# Editing an antibody interface against a Chelativorans DUF1344 protein

The surface covered by the antibody Fv consisted mainly of strands of the target, a DUF1344 domain-containing protein from Chelativorans. It combined charged and hydrophobic side chains with a glycine-rich stretch of accessible backbone.

Target sequence: MRTLLGAVALLAISAAPGFAEQVTDVIEDMNERANTLKLQDGSEYILPETFSLDTVKVGDTVVITYEQGEGGQKIATEVQLQR

Starting design: VH: EVQLVESGGGLVQPGGSLRLSCSASGFTFGVNAIHWVRQVPGKGLVWISFTDGSGSKIAYADSVRGRFIISRDNAKNTLYLEMNNLRGEDTAVYYCARLPYTGTDWGQGTLVTVSS VL: DIQLTQSPDSLAVSLGERATINCKSSQSLFRENIGKDLLNWYQQRPGQPPRLLIHWTSSRASGVPDRFSGSGFGTDFTLTITSLQAEDVAIYYCQQSLKLPYTFGQGTKLEIK

A model of the two together, with the target as the first chain:
């Protein structure tokens, strides 16, 4: 896979508690107001405030690096579009 | 279609035990945290417990800690709530749900009645 | 634990009119790394499970009509229903997802006047 946003990978190394995990799947829904992505596997990800939803669309395959917060919330630290 | 279906409710005497199940379909169960929430008939909603997708993170409300055990079997797409030493105050409709989730993912509930 | 207090406990509103429900939190619901207040609104029609209306203060959940809106910040939040319909008769709950245990408001019963 060729990285379209190779320079962005440096921000994914967050010092947040817990373990970073990664998922690859197709975007099923997006909520711009809440800044969330829902994938076809039914999981939902909270995006960083700095991430622009203009860079992806429903139907895109993405790789999301994330951590888990309170109550099992999935907080994305990086989102990469996969060709 | 996403579904969560609770089962195992019924009438039980104080001090008794009961095991609830929540069967899931329409999404990948093993990557989703699931919560138990209960509602005394005619009253409000009260959070009880959750486990994360792997089953490694677990938390309980103080009112049930030590008496209730949450677990999941990801091979069977099923969440469980083992309820021990039941009291009258545990009488409620029990829901499993994804929380918070921007889709619709609450089950229909199963009634547990604790009465002599 | 974070306490949520709704007001009013019940209200009656004529069809087509506006209903306003308030929720006050015992502490701020703002989460800095997300930049949002983690306050949700649920509708529960008689005999049904709860349904999410508003995610994180102001974002409507999928399939929720435009007449439902949310606002607020910090500790003070509002659910507004415009152009009230008969199908909106329900109990409405606010819920916080900032800290475990997640907590709900006591509910507000909405009726047609």
């Amino acid at each position: 896979m060729r990285t379209l946003l190779g320079a962005v990978a440096l921000l994914a190394i967050s010092a947040a508690p817990g373990f970073a995990e990664q998922v690859t799947d197709v975007i099923e829904d997006m909520n711009e107001r809440a800044n969330t992505l829902k994938l076809q596997d039914g999981s939902e990800y909270i995006l960083p405030e700095t991430f622009s939803l203009d860079t992806v669309k429903v139907g895109d395959t993405v790789v999301i690096t994330y951590e888990q917060g309170e109550g099992g919330q999935k907080i994305a630290t990086e989102v990469q579009l996969q060709r | 279609e996403v579904q969560l279906v609770e089962s195992g409710g019924g009438l039980v005497q104080p001090g008794g035990s009961l095991r609830l199940s929540c069967s899931a379909s329409g999404f990948t169960f093993g990557v989703n945290a699931i919560h138990w929430v209960r509602q005394v008939p005619g009253k409000g909603l009260v959070w009880i417990s959750f486990t994360d997708g792997s089953g490694s993170k677990i938390a309980y409300a103080d009112s049930v800690r030590g008496r209730f055990i949450i677990s999941r079997d990801n091979a069977k797409n099923t969440l469980y709530l083992e309820m021990n030493n039941l009291r009258g105050e545990d009488t409620a409709v029990y829901y499993c749900a994804r929380l918070p989730y921007t889709g619709t993912d609450w089950g229909q509930g199963t009634l547990v009645t604790v009465s002599s | 634990d974070i306490q949520l207090t709704q007001s009013p406990d019940s209200l009656a509103v004529s069809l087509g009119e506006r209903a306003t429900i308030n929720c006050k939190s015992s502490q701020s619901l703002f989460r800095e790394n997300i930049g949002k207040d983690l306050l949700n609104w649920y509708q529960q029609r008689p005999g049904q499970p709860p349904r999410l209306l508003i995610h994180w203060t102001s974002s409507r959940a999928s399939g929720v009509p435009d007449r439902f809106s949310g606002s607020g910040f910090g500790t003070d939040f509002t659910l507004t229903i415009t152009s009230l319909q008969a199908e909106d008769v329900a109990i409405y709950y606010c819920q916080q997802s900032l800290k475990l245990p997640y907590t709900f408001g006591q509910g507000t019963k909405l009726e047609i006047k």

Binder residues are marked HC (heavy chain) or LC (light chain), and unmarked residues belong to the target. Numbering is sequential along each chain and follows no antibody scheme. All structures and outcomes were computational predictions, not measurements. Each variant was built on, and compared with, the best design so far, termed the incumbent.

## 1. HC Pro100Lys

HC Pro100, in CDR-H3, only grazed Glu44 and Gln73. The sequence containing HC Pro100Lys was predicted to bind more loosely than the starting design. No reliable pose emerged, but proline's rigid ring may have mattered for the shape of the loop.

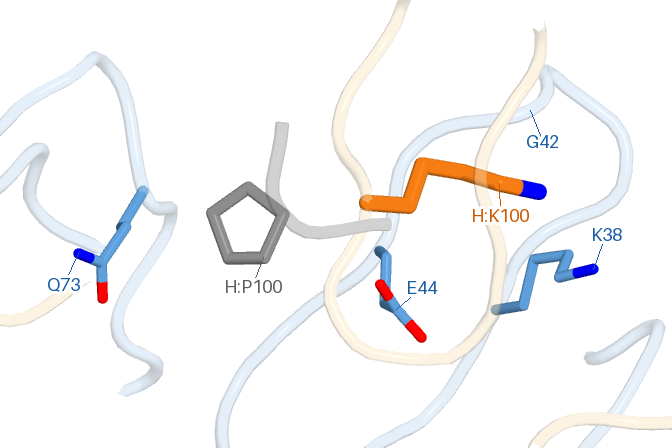
HC Pro100Lys overlaid on the earlier pose, with the old side chain gray, the new one orange, and target Lys38, Gly42, Glu44 and Gln73 blue. These views use one predicted model apiece and draw its polar contacts as dashes; the text counts only contacts that most of the models share.

## 2. LC Trp56Phe

LC Trp56, in CDR-L2, rested against Ile46. Exchanging it for phenylalanine strengthened predicted binding, and this variant became the incumbent. The new ring met both Ile46 and Ala34, while LC Lys36 gained contact with Ala34 and HC Val31 with Asp41. A smaller aromatic group probably let the binder settle closer to this hydrophobic patch.

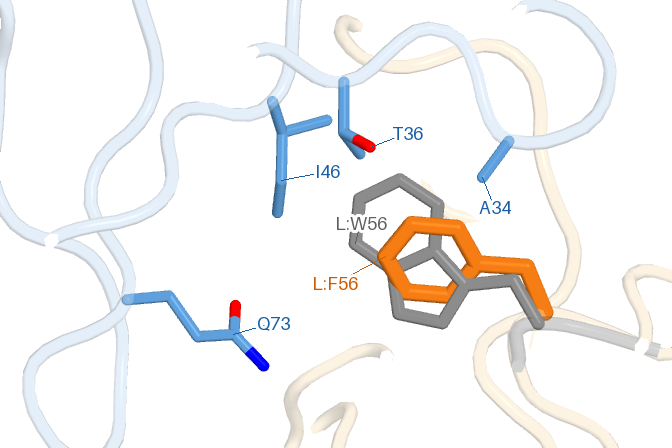
LC Trp56Phe beside target Ala34, Thr36, Ile46 and Gln73.

## 3. HC Thr28Asn

HC Thr28, in CDR-H1, lay against Asp41 and hydrogen-bonded to its backbone through both main chain and side chain. Introducing asparagine left predicted binding essentially intact, and the incumbent stayed. The side-chain bond disappeared, as did the contact of LC Ser59 with Arg33. The packing on Asp41 and the main-chain bond survived, apparently without needing threonine.

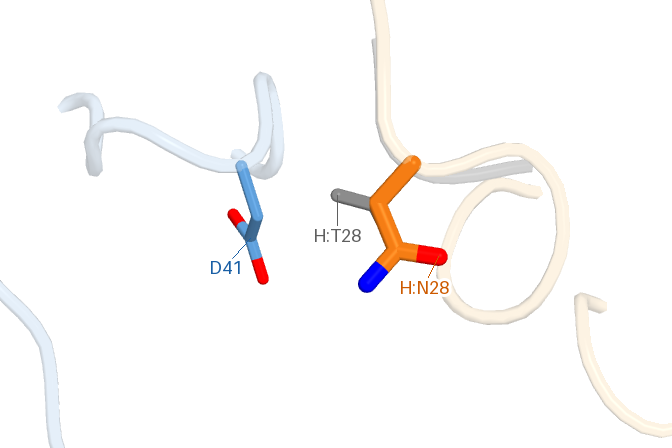
HC Thr28Asn beside target Asp41.

## 4. HC Phe50Thr

HC Phe50, in CDR-H2, covered Gly71. Against the incumbent, the computed outcome of HC Phe50Thr was negative for binding. Threonine scarcely reached Gly71; elsewhere, LC Phe56 gained Thr36 and LC Ser59 lost Arg33. Glycine exposes backbone that a broad ring can lie against, and threonine was probably too short to substitute.

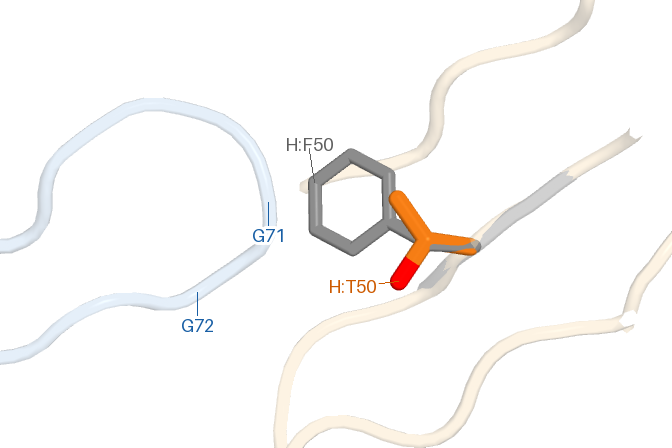
HC Phe50Thr near target Gly71 and Gly72.

## 5. HC His35Asn

HC His35, in CDR-H1, touched Gly71 and hydrogen-bonded to its backbone. The sequence containing HC His35Asn was predicted to bind far more loosely, and it could not be placed on the target with confidence. Asparagine can also form hydrogen bonds, so histidine's reach and ring shape probably mattered beyond its polarity.

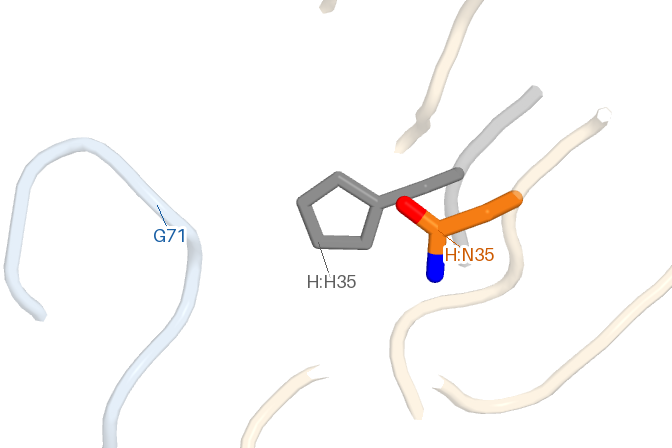
HC His35Asn with target Gly71.

## 6. HC Asp52Asn + HC Arg98Lys

HC Asp52, in CDR-H2, brushed Gln68, while HC Arg98, in CDR-H3, hydrogen-bonded to the Gly42 backbone. Together, the edits greatly weakened predicted binding and left the pose uncertain. Lysine keeps arginine's charge but lacks its reach and branched array of donors, which may have cost the Gly42 bond. An effect of neutralizing HC Asp52 could not be excluded.

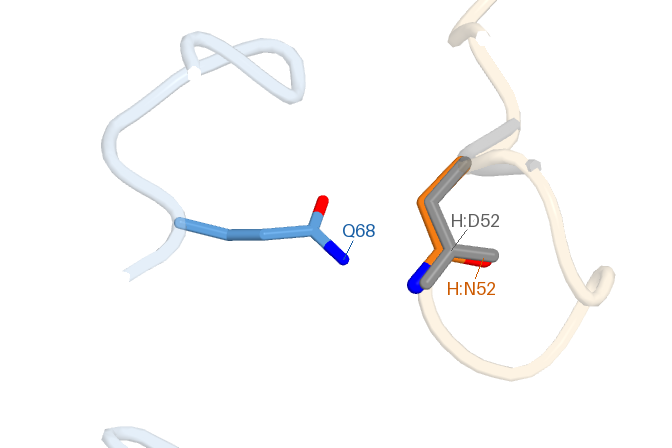
HC Asp52Asn overlaid on the earlier pose, near target Gln68.

## 7. HC Asn32Ser + LC Ser58Tyr

HC Asn32, in CDR-H1, lightly touched Asp41, Gly42 and Ser43, and LC Ser58, in CDR-L2, skimmed Arg33. Introducing both edits left predicted binding about the same, and neither was retained. Neither new residue held a steady contact. HC Val31 gained Ser43 and LC Arg31 gained Ile75, while LC Phe56 lost Ala34, so small shifts may have cancelled out.

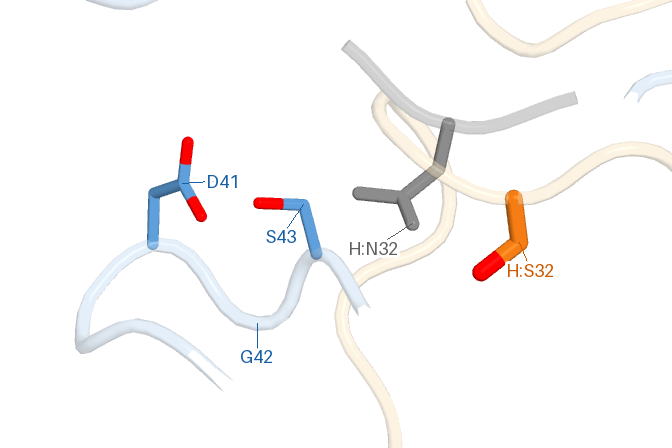
HC Asn32Ser alongside target Asp41, Gly42 and Ser43.

## 8. HC His35Leu + HC Thr102Asn

HC His35 bonded to the Gly71 backbone, and HC Thr102, in CDR-H3, bonded to Glu44 through both main chain and hydroxyl. The computed outcome of the pair was strongly negative for binding, with no dependable pose. Leucine cannot make histidine's hydrogen bond, and its loss would fit the result for HC His35Asn, although HC Thr102Asn may also have contributed.

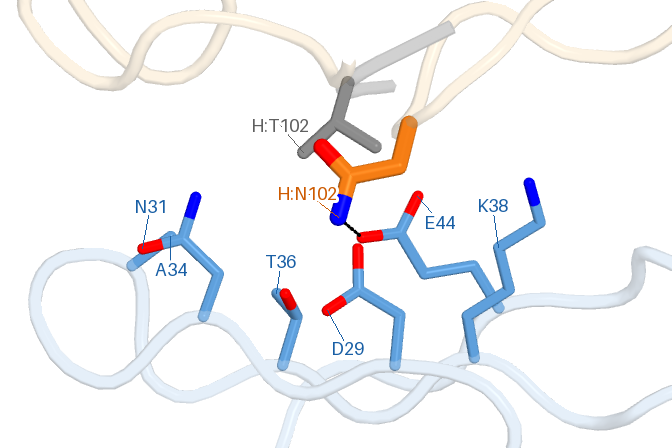
HC Thr102Asn with target Asp29, Asn31, Ala34, Thr36, Lys38 and Glu44.

## 9. HC Ala33His + LC Tyr102Lys

HC Ala33, in CDR-H1, sat against Gly72, and LC Tyr102, in CDR-L3, hydrogen-bonded to the Glu70 backbone. The sequence containing both edits was predicted to bind much more loosely, and its placement was unresolved. Histidine may have crowded the glycine-rich stretch, or flexible lysine may have failed to replace tyrosine's firmly positioned hydroxyl.

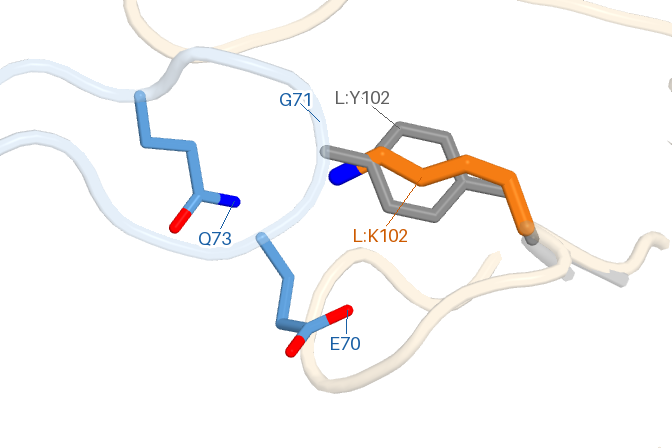
LC Tyr102Lys overlaid on the earlier pose, near target Glu70, Gly71 and Gln73.

## 10. HC Val31His + HC Tyr101Trp

HC Val31, in CDR-H1, touched Asp41 and bonded to Lys74 through its main chain, while HC Tyr101, in CDR-H3, leaned on Glu44. The two edits greatly strengthened predicted binding and joined LC Trp56Phe in a new incumbent.

HC Trp101 spread across Glu44, Tyr45, Ile46, Gln73, Lys74 and Ile75, hydrogen-bonding to Glu44 through its main chain and to the Lys74 backbone through its side chain. HC His31 kept valine's contacts and added a hydrogen bond to Asp41. HC Asn32 also bonded to the Asp41 backbone, and LC Lys36 reached Ile46, though LC Ser59 lost Arg33. The indole, broad and carrying an NH donor, appeared well suited to bridging the strands, but the share of each edit remained unknown.

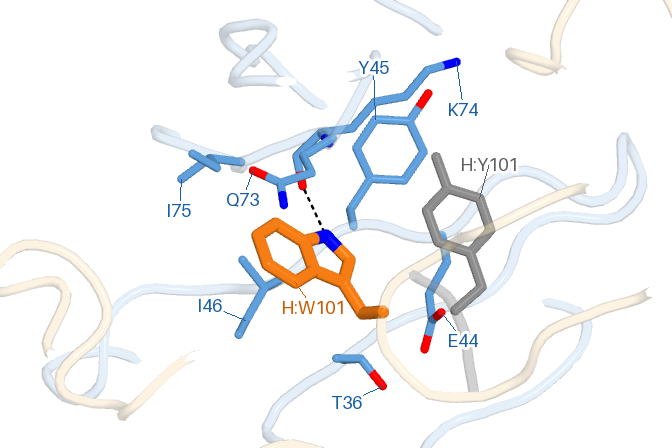
HC Tyr101Trp with target Thr36, Glu44, Tyr45, Ile46, Gln73, Lys74 and Ile75.

## 11. LC Tyr102Asn

In this incumbent, LC Tyr102 hydrogen-bonded to Gln73 as well as the Glu70 backbone. Introducing asparagine sharply lowered predicted binding. Both bonds vanished, leaving a faint touch on Gly71, and HC Trp101 lost its packing against Lys74, although LC Phe56 gained Thr36. As in the lysine variant, the likely deficit was a polar group held out on a long, rigid ring.

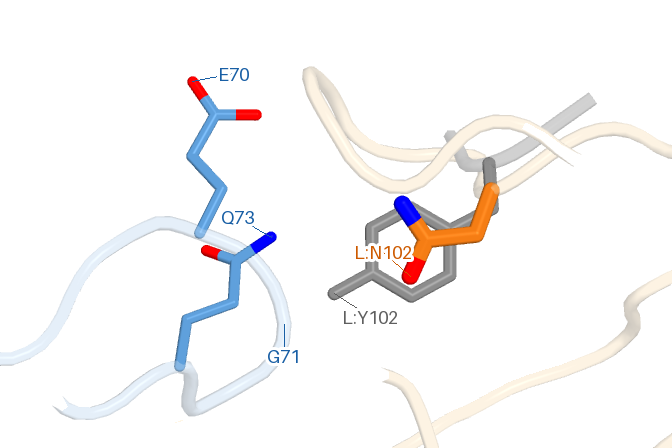
LC Tyr102Asn near target Glu70, Gly71 and Gln73.

## 12. HC Thr102Leu + LC Arg31Tyr

HC Thr102 touched and hydrogen-bonded to Glu44, and LC Arg31, in CDR-L1, bonded to Gln73. Relative to the incumbent, the computed outcome was strongly negative for binding. HC Leu102 kept the main-chain bond and contacted target Asn31, Thr36 and Glu44, while LC Tyr31 met Ile75, which HC Trp101 lost. The added packing apparently could not repay the loss of both side-chain hydrogen bonds, though neither edit was tested alone.

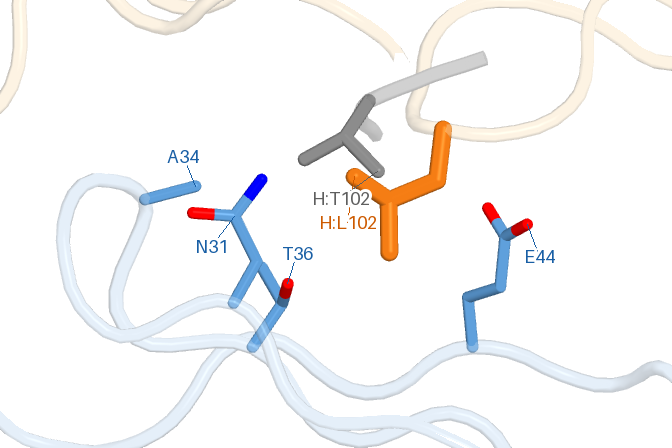
HC Thr102Leu among target Asn31, Ala34, Thr36 and Glu44.

## 13. HC Asn32Thr

HC Asn32 now hydrogen-bonded to the Asp41 backbone. The sequence containing HC Asn32Thr was predicted to bind more loosely. Threonine rested on Ser43 without making that bond, and LC Leu100 lost its packing against Glu70. Serine may have been tolerated in variant 7 because the asparagine had not yet formed its bond.

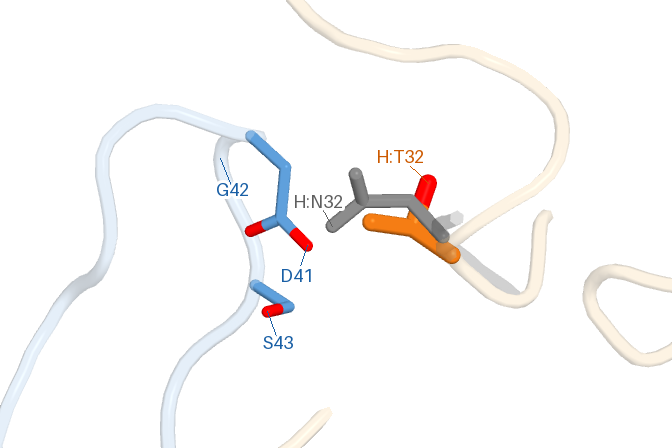
HC Asn32Thr alongside target Asp41, Gly42 and Ser43.

## 14. LC Leu38Thr + LC Ser59Gln

LC Leu38, in CDR-L1, had no persistent target contact, and LC Ser59, in CDR-L2, just reached Arg33. The paired edits weakened predicted binding. LC Gln59 lay against Arg33 and Ala34, LC Thr38 remained without a steady partner, and HC Trp101 no longer pressed on Lys74. Contacts at the edited sites did not explain the decline; the leucine may have supported neighboring loops.

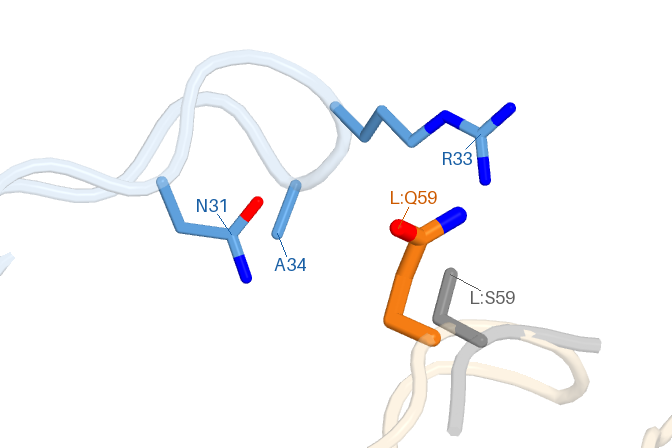
LC Ser59Gln beside target Asn31, Arg33 and Ala34.

## 15. HC Trp101Leu + LC Asn33Ile

HC Trp101 bridged the Glu44–Ile46 and Gln73–Ile75 strands, whereas LC Asn33, in CDR-L1, only brushed Ile75. Introducing both edits lowered predicted binding. HC Leu101 retained only Ile46 and Gln73, without hydrogen bonds, and LC Ile33 made no stable contact. LC Lys36 left Ile46 and bonded to the Arg33 backbone. Loss of the indole was the likelier cause, though it was not isolated.

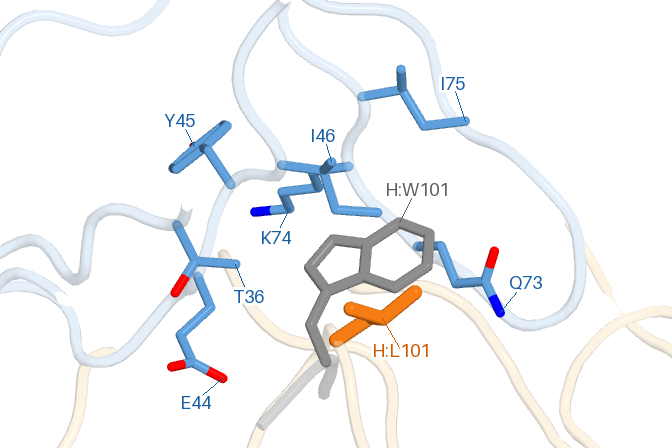
HC Trp101Leu with target Thr36, Glu44, Tyr45, Ile46, Gln73, Lys74 and Ile75.

## The final design and the target's preferences

The best design was variant 10, carrying LC Trp56Phe + HC Val31His + HC Tyr101Trp. Its interface was modeled with confidence, and its predicted binding far exceeded that of the start.

Final design: VH: EVQLVESGGGLVQPGGSLRLSCSASGFTFGHNAIHWVRQVPGKGLVWISFTDGSGSKIAYADSVRGRFIISRDNAKNTLYLEMNNLRGEDTAVYYCARLPWTGTDWGQGTLVTVSS VL: DIQLTQSPDSLAVSLGERATINCKSSQSLFRENIGKDLLNWYQQRPGQPPRLLIHFTSSRASGVPDRFSGSGFGTDFTLTITSLQAEDVAIYYCQQSLKLPYTFGQGTKLEIK

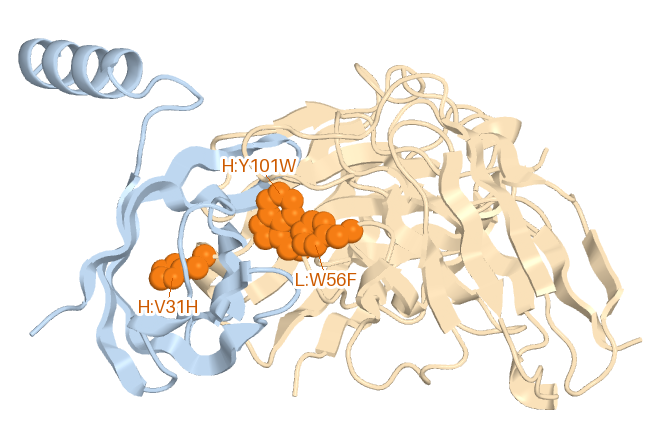
The final complex, with the target pale blue, the binder pale orange, and side chains that differ from the start as orange spheres.

The predictions favored aromatic side chains sized to their sites: tryptophan at HC 101 across the strands, introduced together with histidine at HC 31 against Asp41, but the smaller phenylalanine at LC 56 over Ala34 and Ile46. Along Glu70–Gln73, they favored HC His35, HC Phe50 and LC Tyr102, whose rings covered exposed backbone or positioned hydrogen bonds to it. They also favored keeping the polar side chain of HC Asn32 at Asp41 and, on evidence from paired edits only, those of HC Arg98 at Gly42, HC Thr102 at Glu44 and LC Arg31 at Gln73.

HC 28 tolerated asparagine without benefit. The changes to avoid, by these predictions, were replacing the rings around Gly71 with smaller side chains, exchanging HC Pro100 for flexible lysine, and trading established hydrogen bonds for extra packing.